# Fitting a minibinder to a cupin barrel

A tryptophan sits in a loop on the surface of our target, a cupin 2 conserved barrel domain-containing protein from Pseudomonadota. The site around it combines loops, strands and a short helical stretch, and the binder is an 85-residue helical miniprotein. All structures and effects described here are model predictions, untested by experiment.

Target: MSAAPGPHRFDDVRVILAPNGTATTKAITPNFYAELDGEFNNFEGHILVMAHSFSEDWGMWEMHPMGDEIVVLQEGDVDFVLWRDGAEAVLNIQEPGSYVVVPQGVWHTARPHKKTSMIFFTPGQGTRNEATPG

Starting binder: RFPMSEEQVKNLIELLKKTLRKMLDEGDAKAIRKFFGGLNPTAYSILSEAGVDLKVDSKSPAELIAYGRAVLKALEEMEEEYERR

Predicted structure:
Amino acid sequence: MSAAPGPHRFDDVRVILAPNGTATTKAITPNFYAELDGEFNNFEGHILVMAHSFSEDWGMWEMHPMGDEIVVLQEGDVDFVLWRDGAEAVLNIQEPGSYVVVPQGVWHTARPHKKTSMIFFTPGQGTRNEATPG
Amino acid sequence: RFPMSEEQVKNLIELLKKTLRKMLDEGDAKAIRKFFGGLNPTAYSILSEAGVDLKVDSKSPAELIAYGRAVLKALEEMEEEYERR
Repeated sequence: MSAAPGPHRFDDVRVILAPNGTATTKAITPNFYAELDGEFNNFEGHILVMAHSFSEDWGMWEMHPMGDEIVVLQEGDVDFVLWRDGAEAVLNIQEPGSYVVVPQGVWHTARPHKKTSMIFFTPGQGTRNEATPG
Repeated sequence: RFPMSEEQVKNLIELLKKTLRKMLDEGDAKAIRKFFGGLNPTAYSILSEAGVDLKVDSKSPAELIAYGRAVLKALEEMEEEYERR
């Protein structure tokens, strides 16, 4: 409870939401993820809120087994791609403020049409990354 | 620790190394540029914690190949640190 409420920028400060809804702001440092281990109960039930920008197709697929992810467009134009029923389900996102809910366990990737920035609300416990979905 | 388990971090490091090594063996500077421009949030975070400067837009093809080798070495060092834990 020692951190100021803001204003903050995601370039400098991320948010961790606890299972009970408590929000903790945490500065981005070279040890950011290492520090999470001691502070947040192995990230059980927690949500990491961060911004991320990219300009090329992601080289990997990602999956979050322990909750739904929300991905919100800040700027850009991107095909957000879910692996469902053995096929790619493409969701084009180009209006700022538009978002996608990625269901628990669903592999996903992103293919931008131009530099894209998004805000991710990620249930990080047990996250996996693979070259191919599944 | 990390939102991912130590084993999942090690596996992601190995996947990143394997991908980058293949591109370096082929001398494929365009693929290396796409690799750095297409990092998902988790991969970006791991490379940032390894001290890697991820701004590569201004690098020439030759600079990208040299930089890719330096990043591969940083990933190898990070993997060794996890093995010592």

Each round mutates the parent, the best design so far, and is judged against it. Mutations are always in the binder.

## Round 1: P3E

P3, in the binder's N-terminal tail, rests against target F43 and G124 and forms a backbone hydrogen bond with target G126. Predicted affinity is about the same with glutamate. E3 finds no steady partner, so the proline's contacts appear dispensable. The parent stays.

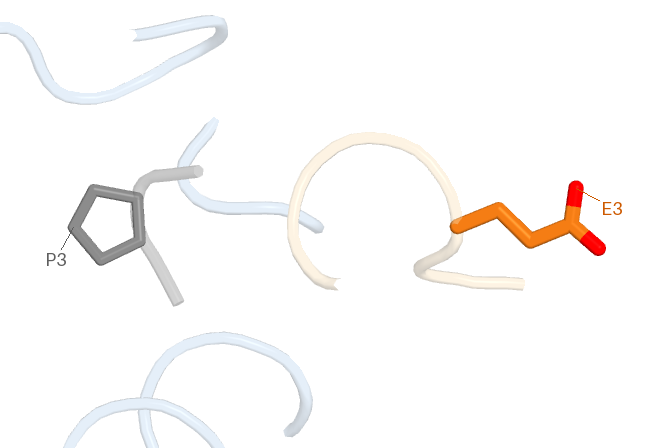
P3E, with no target residue near enough to draw; close-ups show old side chains gray, new ones orange and target residues blue. Each close-up shows one of several predicted models, with close polar atoms joined by dashes; the description keeps to bonds found in a majority of the models.

## Round 2: F2R/E49Y

Tail residue F2 lies against target Y33, while E49 in helix 3 grazes target P30, Y33 and A34. The modelled interaction hardly changes, and neither mutation is kept. R2 forms a salt bridge with target D37 and Y49 covers target P30 through Y33, but lost packing at binder P3 may offset these gains.

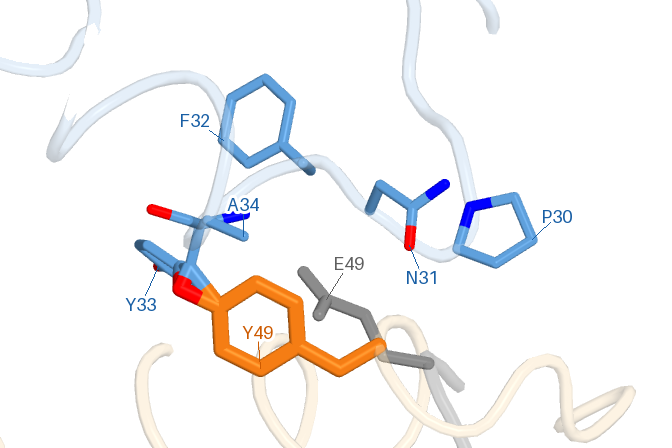
E49Y beside target P30, N31, F32, Y33 and A34.

## Round 3: L12R

L12, in helix 1, packs against target M60 and N129. The mutant is predicted to bind more weakly. Arginine reaches the same partners, but binder L16 loses M60. A charged side chain probably suits this methionine-centred patch less well than leucine does.

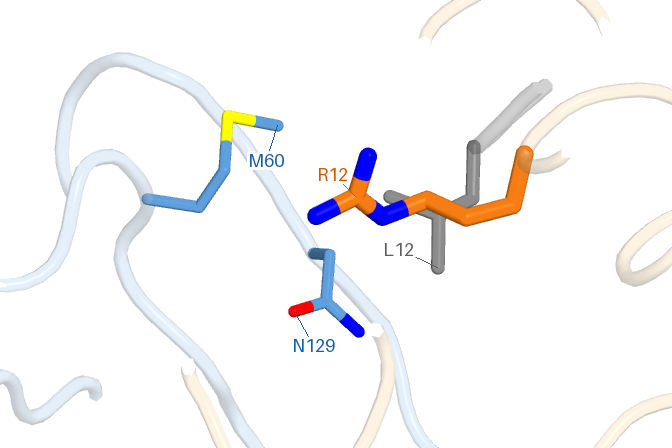
L12R with target M60 and N129.

## Round 4: Q8T/P41Y

Q8, in helix 1, hydrogen-bonds to the backbone of target G126. P41, at the start of helix 3, nestles among target M50, H52, W58 and F120. Predicted affinity is lower. T8 bonds to the target T127 backbone instead, and Y41 trades target W58 and F120 for T122. Tyrosine may be too bulky for the pocket, though either mutation could be responsible.

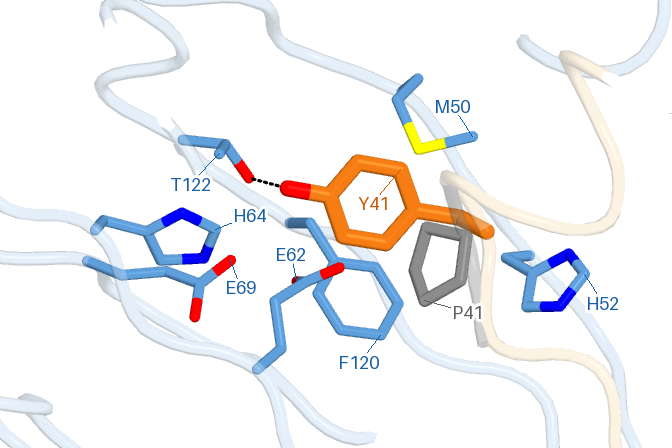
P41Y among target M50, H52, F120 and T122.

## Round 5: P41S

Now P41 alone changes, in its pocket of target M50, H52, W58 and F120. The modelled interaction gets weaker. Serine keeps M50 and H52 but, like tyrosine, loses W58 and F120. Proline's compact, nonpolar ring seems to fit against those aromatic side chains better than either replacement.

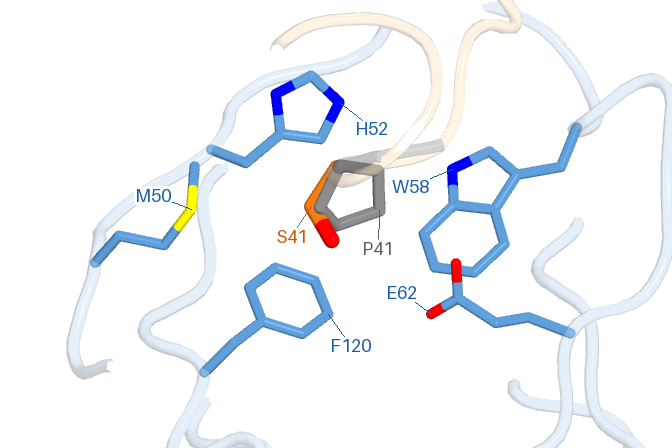
P41S among target M50, H52, W58, E62 and F120.

## Round 6: L12I/G38P

L12 touches target M60 and N129, and G38, in the loop after helix 2, makes a backbone hydrogen bond with target G59. This pair is far inferior by the score. The model cannot place the binder reliably, so there are no contacts to read. Proline lacks an amide hydrogen and stiffens the backbone, which could disrupt the loop, but isoleucine may contribute too.

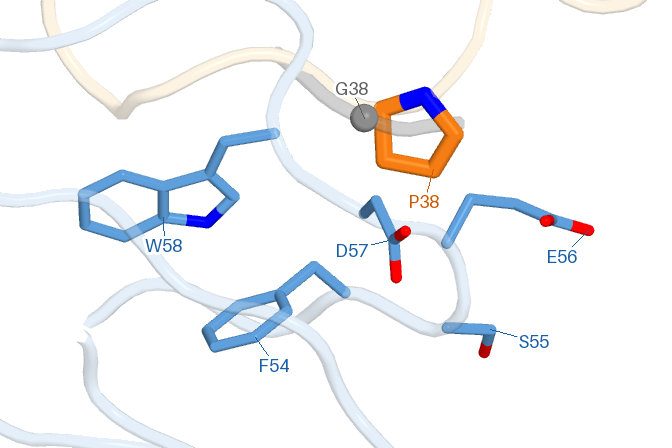
G38P near target F54 through W58.

## Round 7: R1K

R1, at the tip of the tail, packs and hydrogen-bonds against target D37. Lysine leaves predicted affinity essentially unchanged and is not adopted. K1 still touches D37 and pairs its backbone with target Y33, suggesting that either long, positive side chain serves.

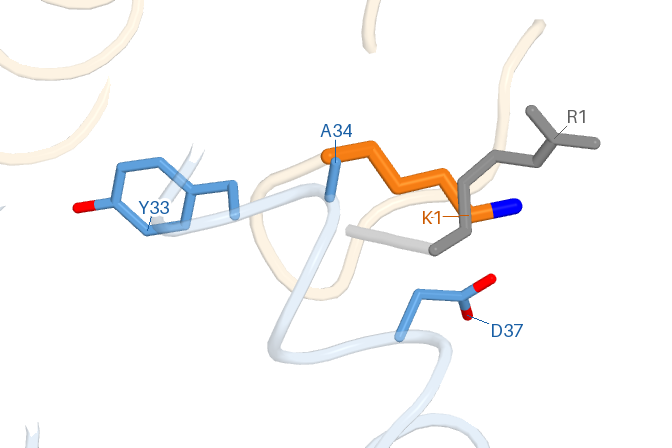
R1K with target Y33, A34 and D37.

## Round 8: Q8E/N40Y

Q8 bonds to the target G126 backbone, while loop residue N40 leans on target W58 and hydrogen-bonds to target N129. Predicted affinity is much lower. Y40 spreads over target W58, M60, E62 and N129 without that hydrogen bond, and E8 has no lasting contact. Extra packing apparently cannot replace the polar links, although the mutations' effects are not separable.

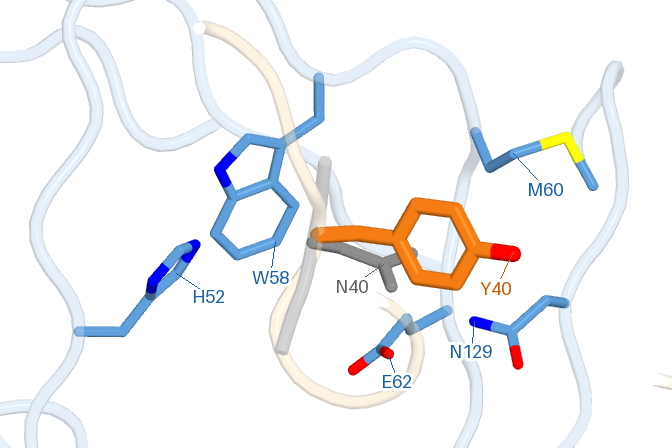
N40Y among target H52, W58, M60, E62 and N129.

## Round 9: F2I/L15V

F2 contacts target Y33, and L15 in helix 1 contacts target M60 and E130. The design is predicted to bind more weakly. I2 retains Y33, but V15 reaches only M60, which binder L16 no longer touches. Thinner hydrophobic cover on M60 is a plausible cause, as is the loss of the aromatic ring at position 2.

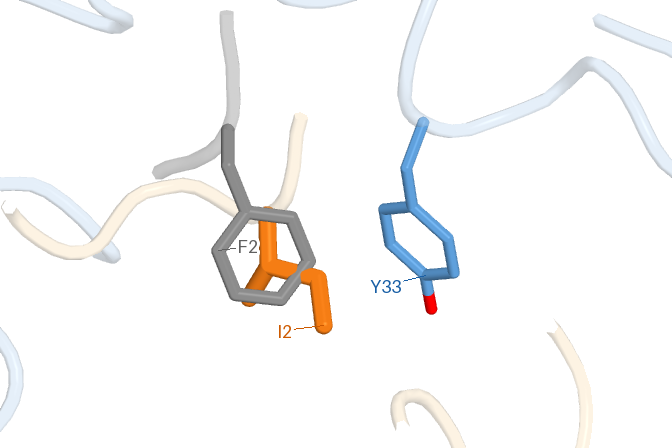
F2I against target Y33.

## Round 10: P3G/S48H

P3 contacts target F43, G124 and G126, whereas S48 in helix 3 has no steady partner. Predicted affinity is higher, and this design becomes the parent. G3 keeps the backbone bond to G126 and adds one to target D37, while binder F2 gains target L48, T122 and G124. H48 only brushes target I28. Glycine's flexibility may let the tail settle closer, but the credit belongs to the pair.

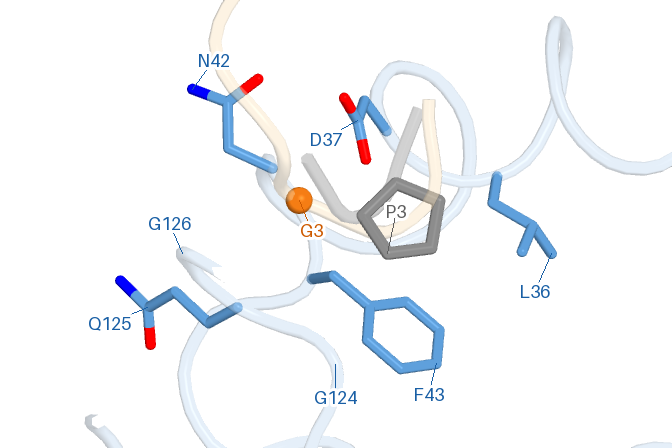
P3G among target L36, D37, F43 and G124 through G126.

## Round 11: Q8N

Q8 still packs on target G126 and bonds to its backbone. With asparagine the modelled interaction gets stronger, and the mutation is carried forward. N8 bonds to the target T127 backbone. Binder F2 gives up target T122 but gains a backbone bond to target Q125, and binder H48 settles onto target P30. T8 reached T127 too, in a weaker-scoring pair, so the benefit may lie in how the shorter amide seats the rest of the binder.

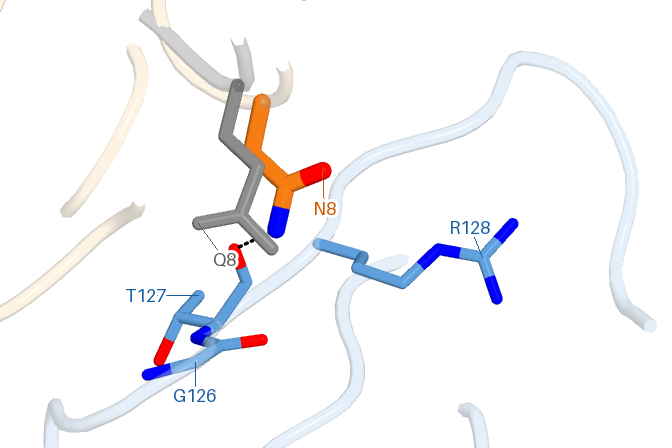
Q8N beside target G126, T127 and R128.

## Round 12: N11K/T42S

N11 in helix 1 makes no lasting contact; T42 in helix 3 hydrogen-bonds to target E62 and touches target N129. The pair scores level with the parent and is dropped. S42 keeps the bonds to E62 and adds one to N129, so a small hydroxyl side chain may suffice. K11 sits near the like charge of target R128, possibly cancelling a gain.

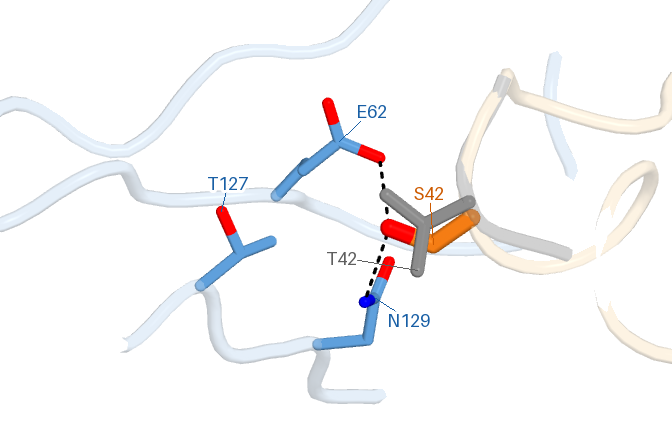
T42S with target E62, T127 and N129.

## Round 13: L12P/A43P

L12 rests on target M60 and N129, and A43 in helix 3 just reaches M60. The double mutant is predicted to bind far more weakly. Both prolines touch M60, yet binder F2 and G3 lose their backbone bonds to the target. Proline disrupts helical hydrogen bonding, so a distorted helix may be displacing the tail.

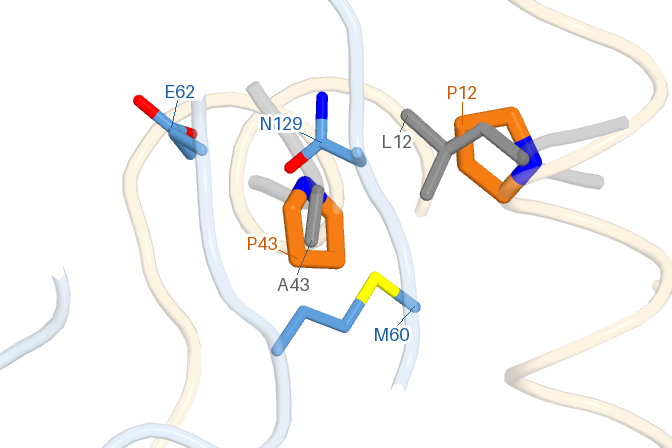
L12P/A43P near target M60, E62 and N129.

## Round 14: K10L/Y44F

K10 in helix 1 has no steady target contact, and Y44 in helix 3 lies against target H52. Predicted affinity holds steady, so the parent remains. L10 also finds no partner and F44 preserves the H52 contact, suggesting that the tyrosine hydroxyl adds little.

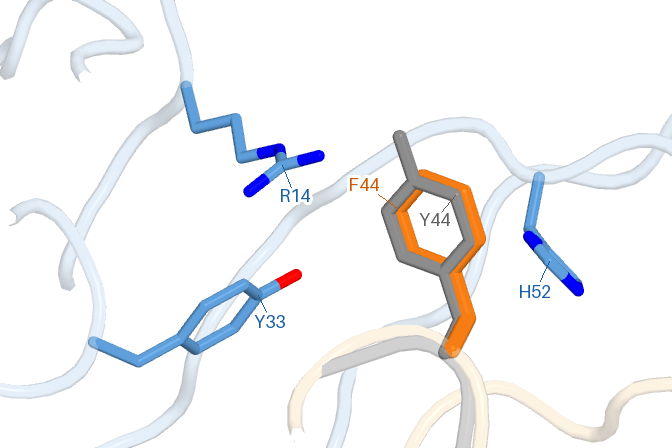
Y44F with target R14, Y33 and H52.

## Round 15: G3T/N8Y

G3 hydrogen-bonds through its backbone to target D37 and G126, and N8 bonds to the target T127 backbone. The modelled interaction gets much weaker. Those bonds vanish, leaving T3 packed on target F43 and Q125 and Y8 on target R128. The larger side chains probably hold the binder off the target's loop, though neither is tested alone.

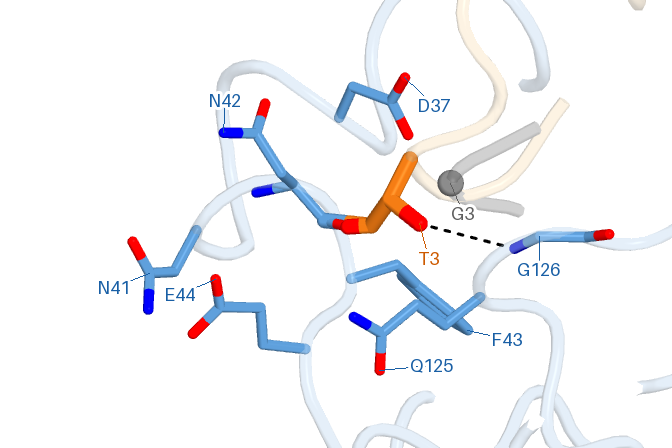
G3T near target D37, F43, Q125 and G126.

## Round 16: G37N

G37, ending helix 2, forms backbone hydrogen bonds with target S55 and E56. Asparagine makes no appreciable difference to predicted affinity and is not kept. N37 retains those bonds and adds packing on E56, so the backbone seems to matter more than the side chain.

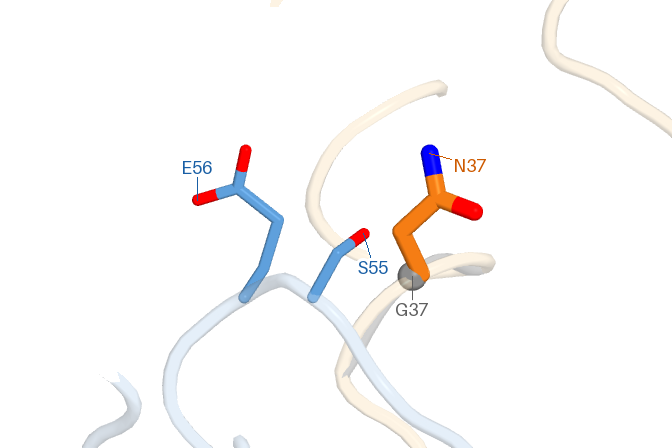
G37N beside target S55 and E56.

## Round 17: S45A

S45, in helix 3, sits against target Y33. Alanine is comparable by the score, and the parent stands. A45 makes the same contact, implying that the hydroxyl is unnecessary.

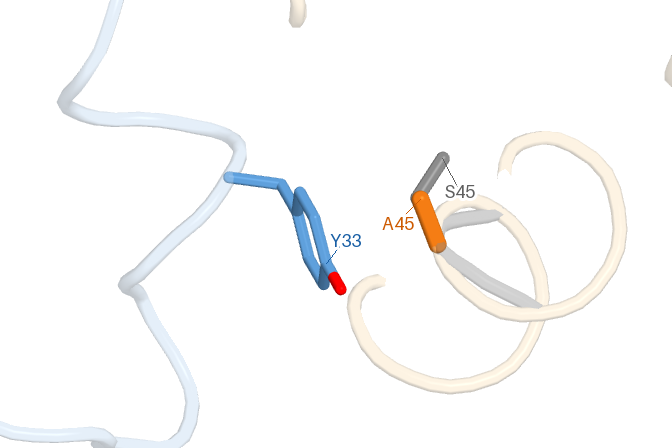
S45A against target Y33.

## What the target wants

The best design, from round 11, carries P3G/Q8N/S48H and is predicted to bind much more tightly than the starting binder.

Final binder: RFGMSEENVKNLIELLKKTLRKMLDEGDAKAIRKFFGGLNPTAYSILHEAGVDLKVDSKSPAELIAYGRAVLKALEEMEEEYERR

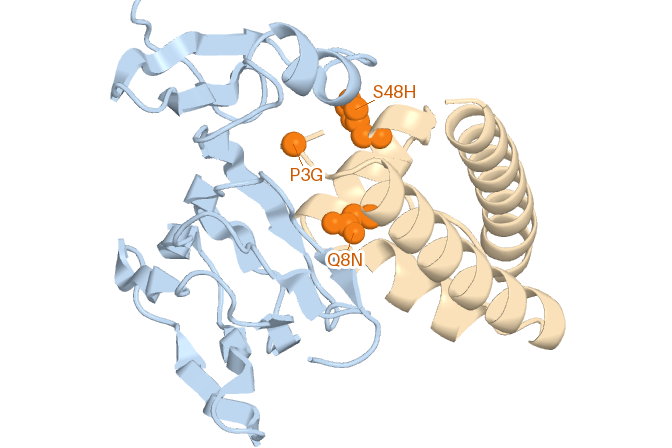
The final complex, with the target pale blue, the binder pale orange and the mutated side chains as orange spheres.

The predictions favor a compact proline at binder position 41 against target H52, W58 and F120, and leucines at 12, 15 and 16 around target M60. They favor keeping the binder's G37–L39 backbone bonds, with N40 bonding to target N129 and a small hydroxyl side chain at 42 bonding to target E62. Along target Q125–T127, the preferred arrangement is binder F2, a flexible G3 and the short amide of N8, with H48 resting on target P30 and Y33.

Binder positions 1, 37, 44 and 45 tolerate modest changes. The predictions argue against arginine at 12 and serine at 41. Less certainly, because they come in pairs, they also argue against new prolines at 12, 38 or 43 and tyrosine at 8, 40 or 41.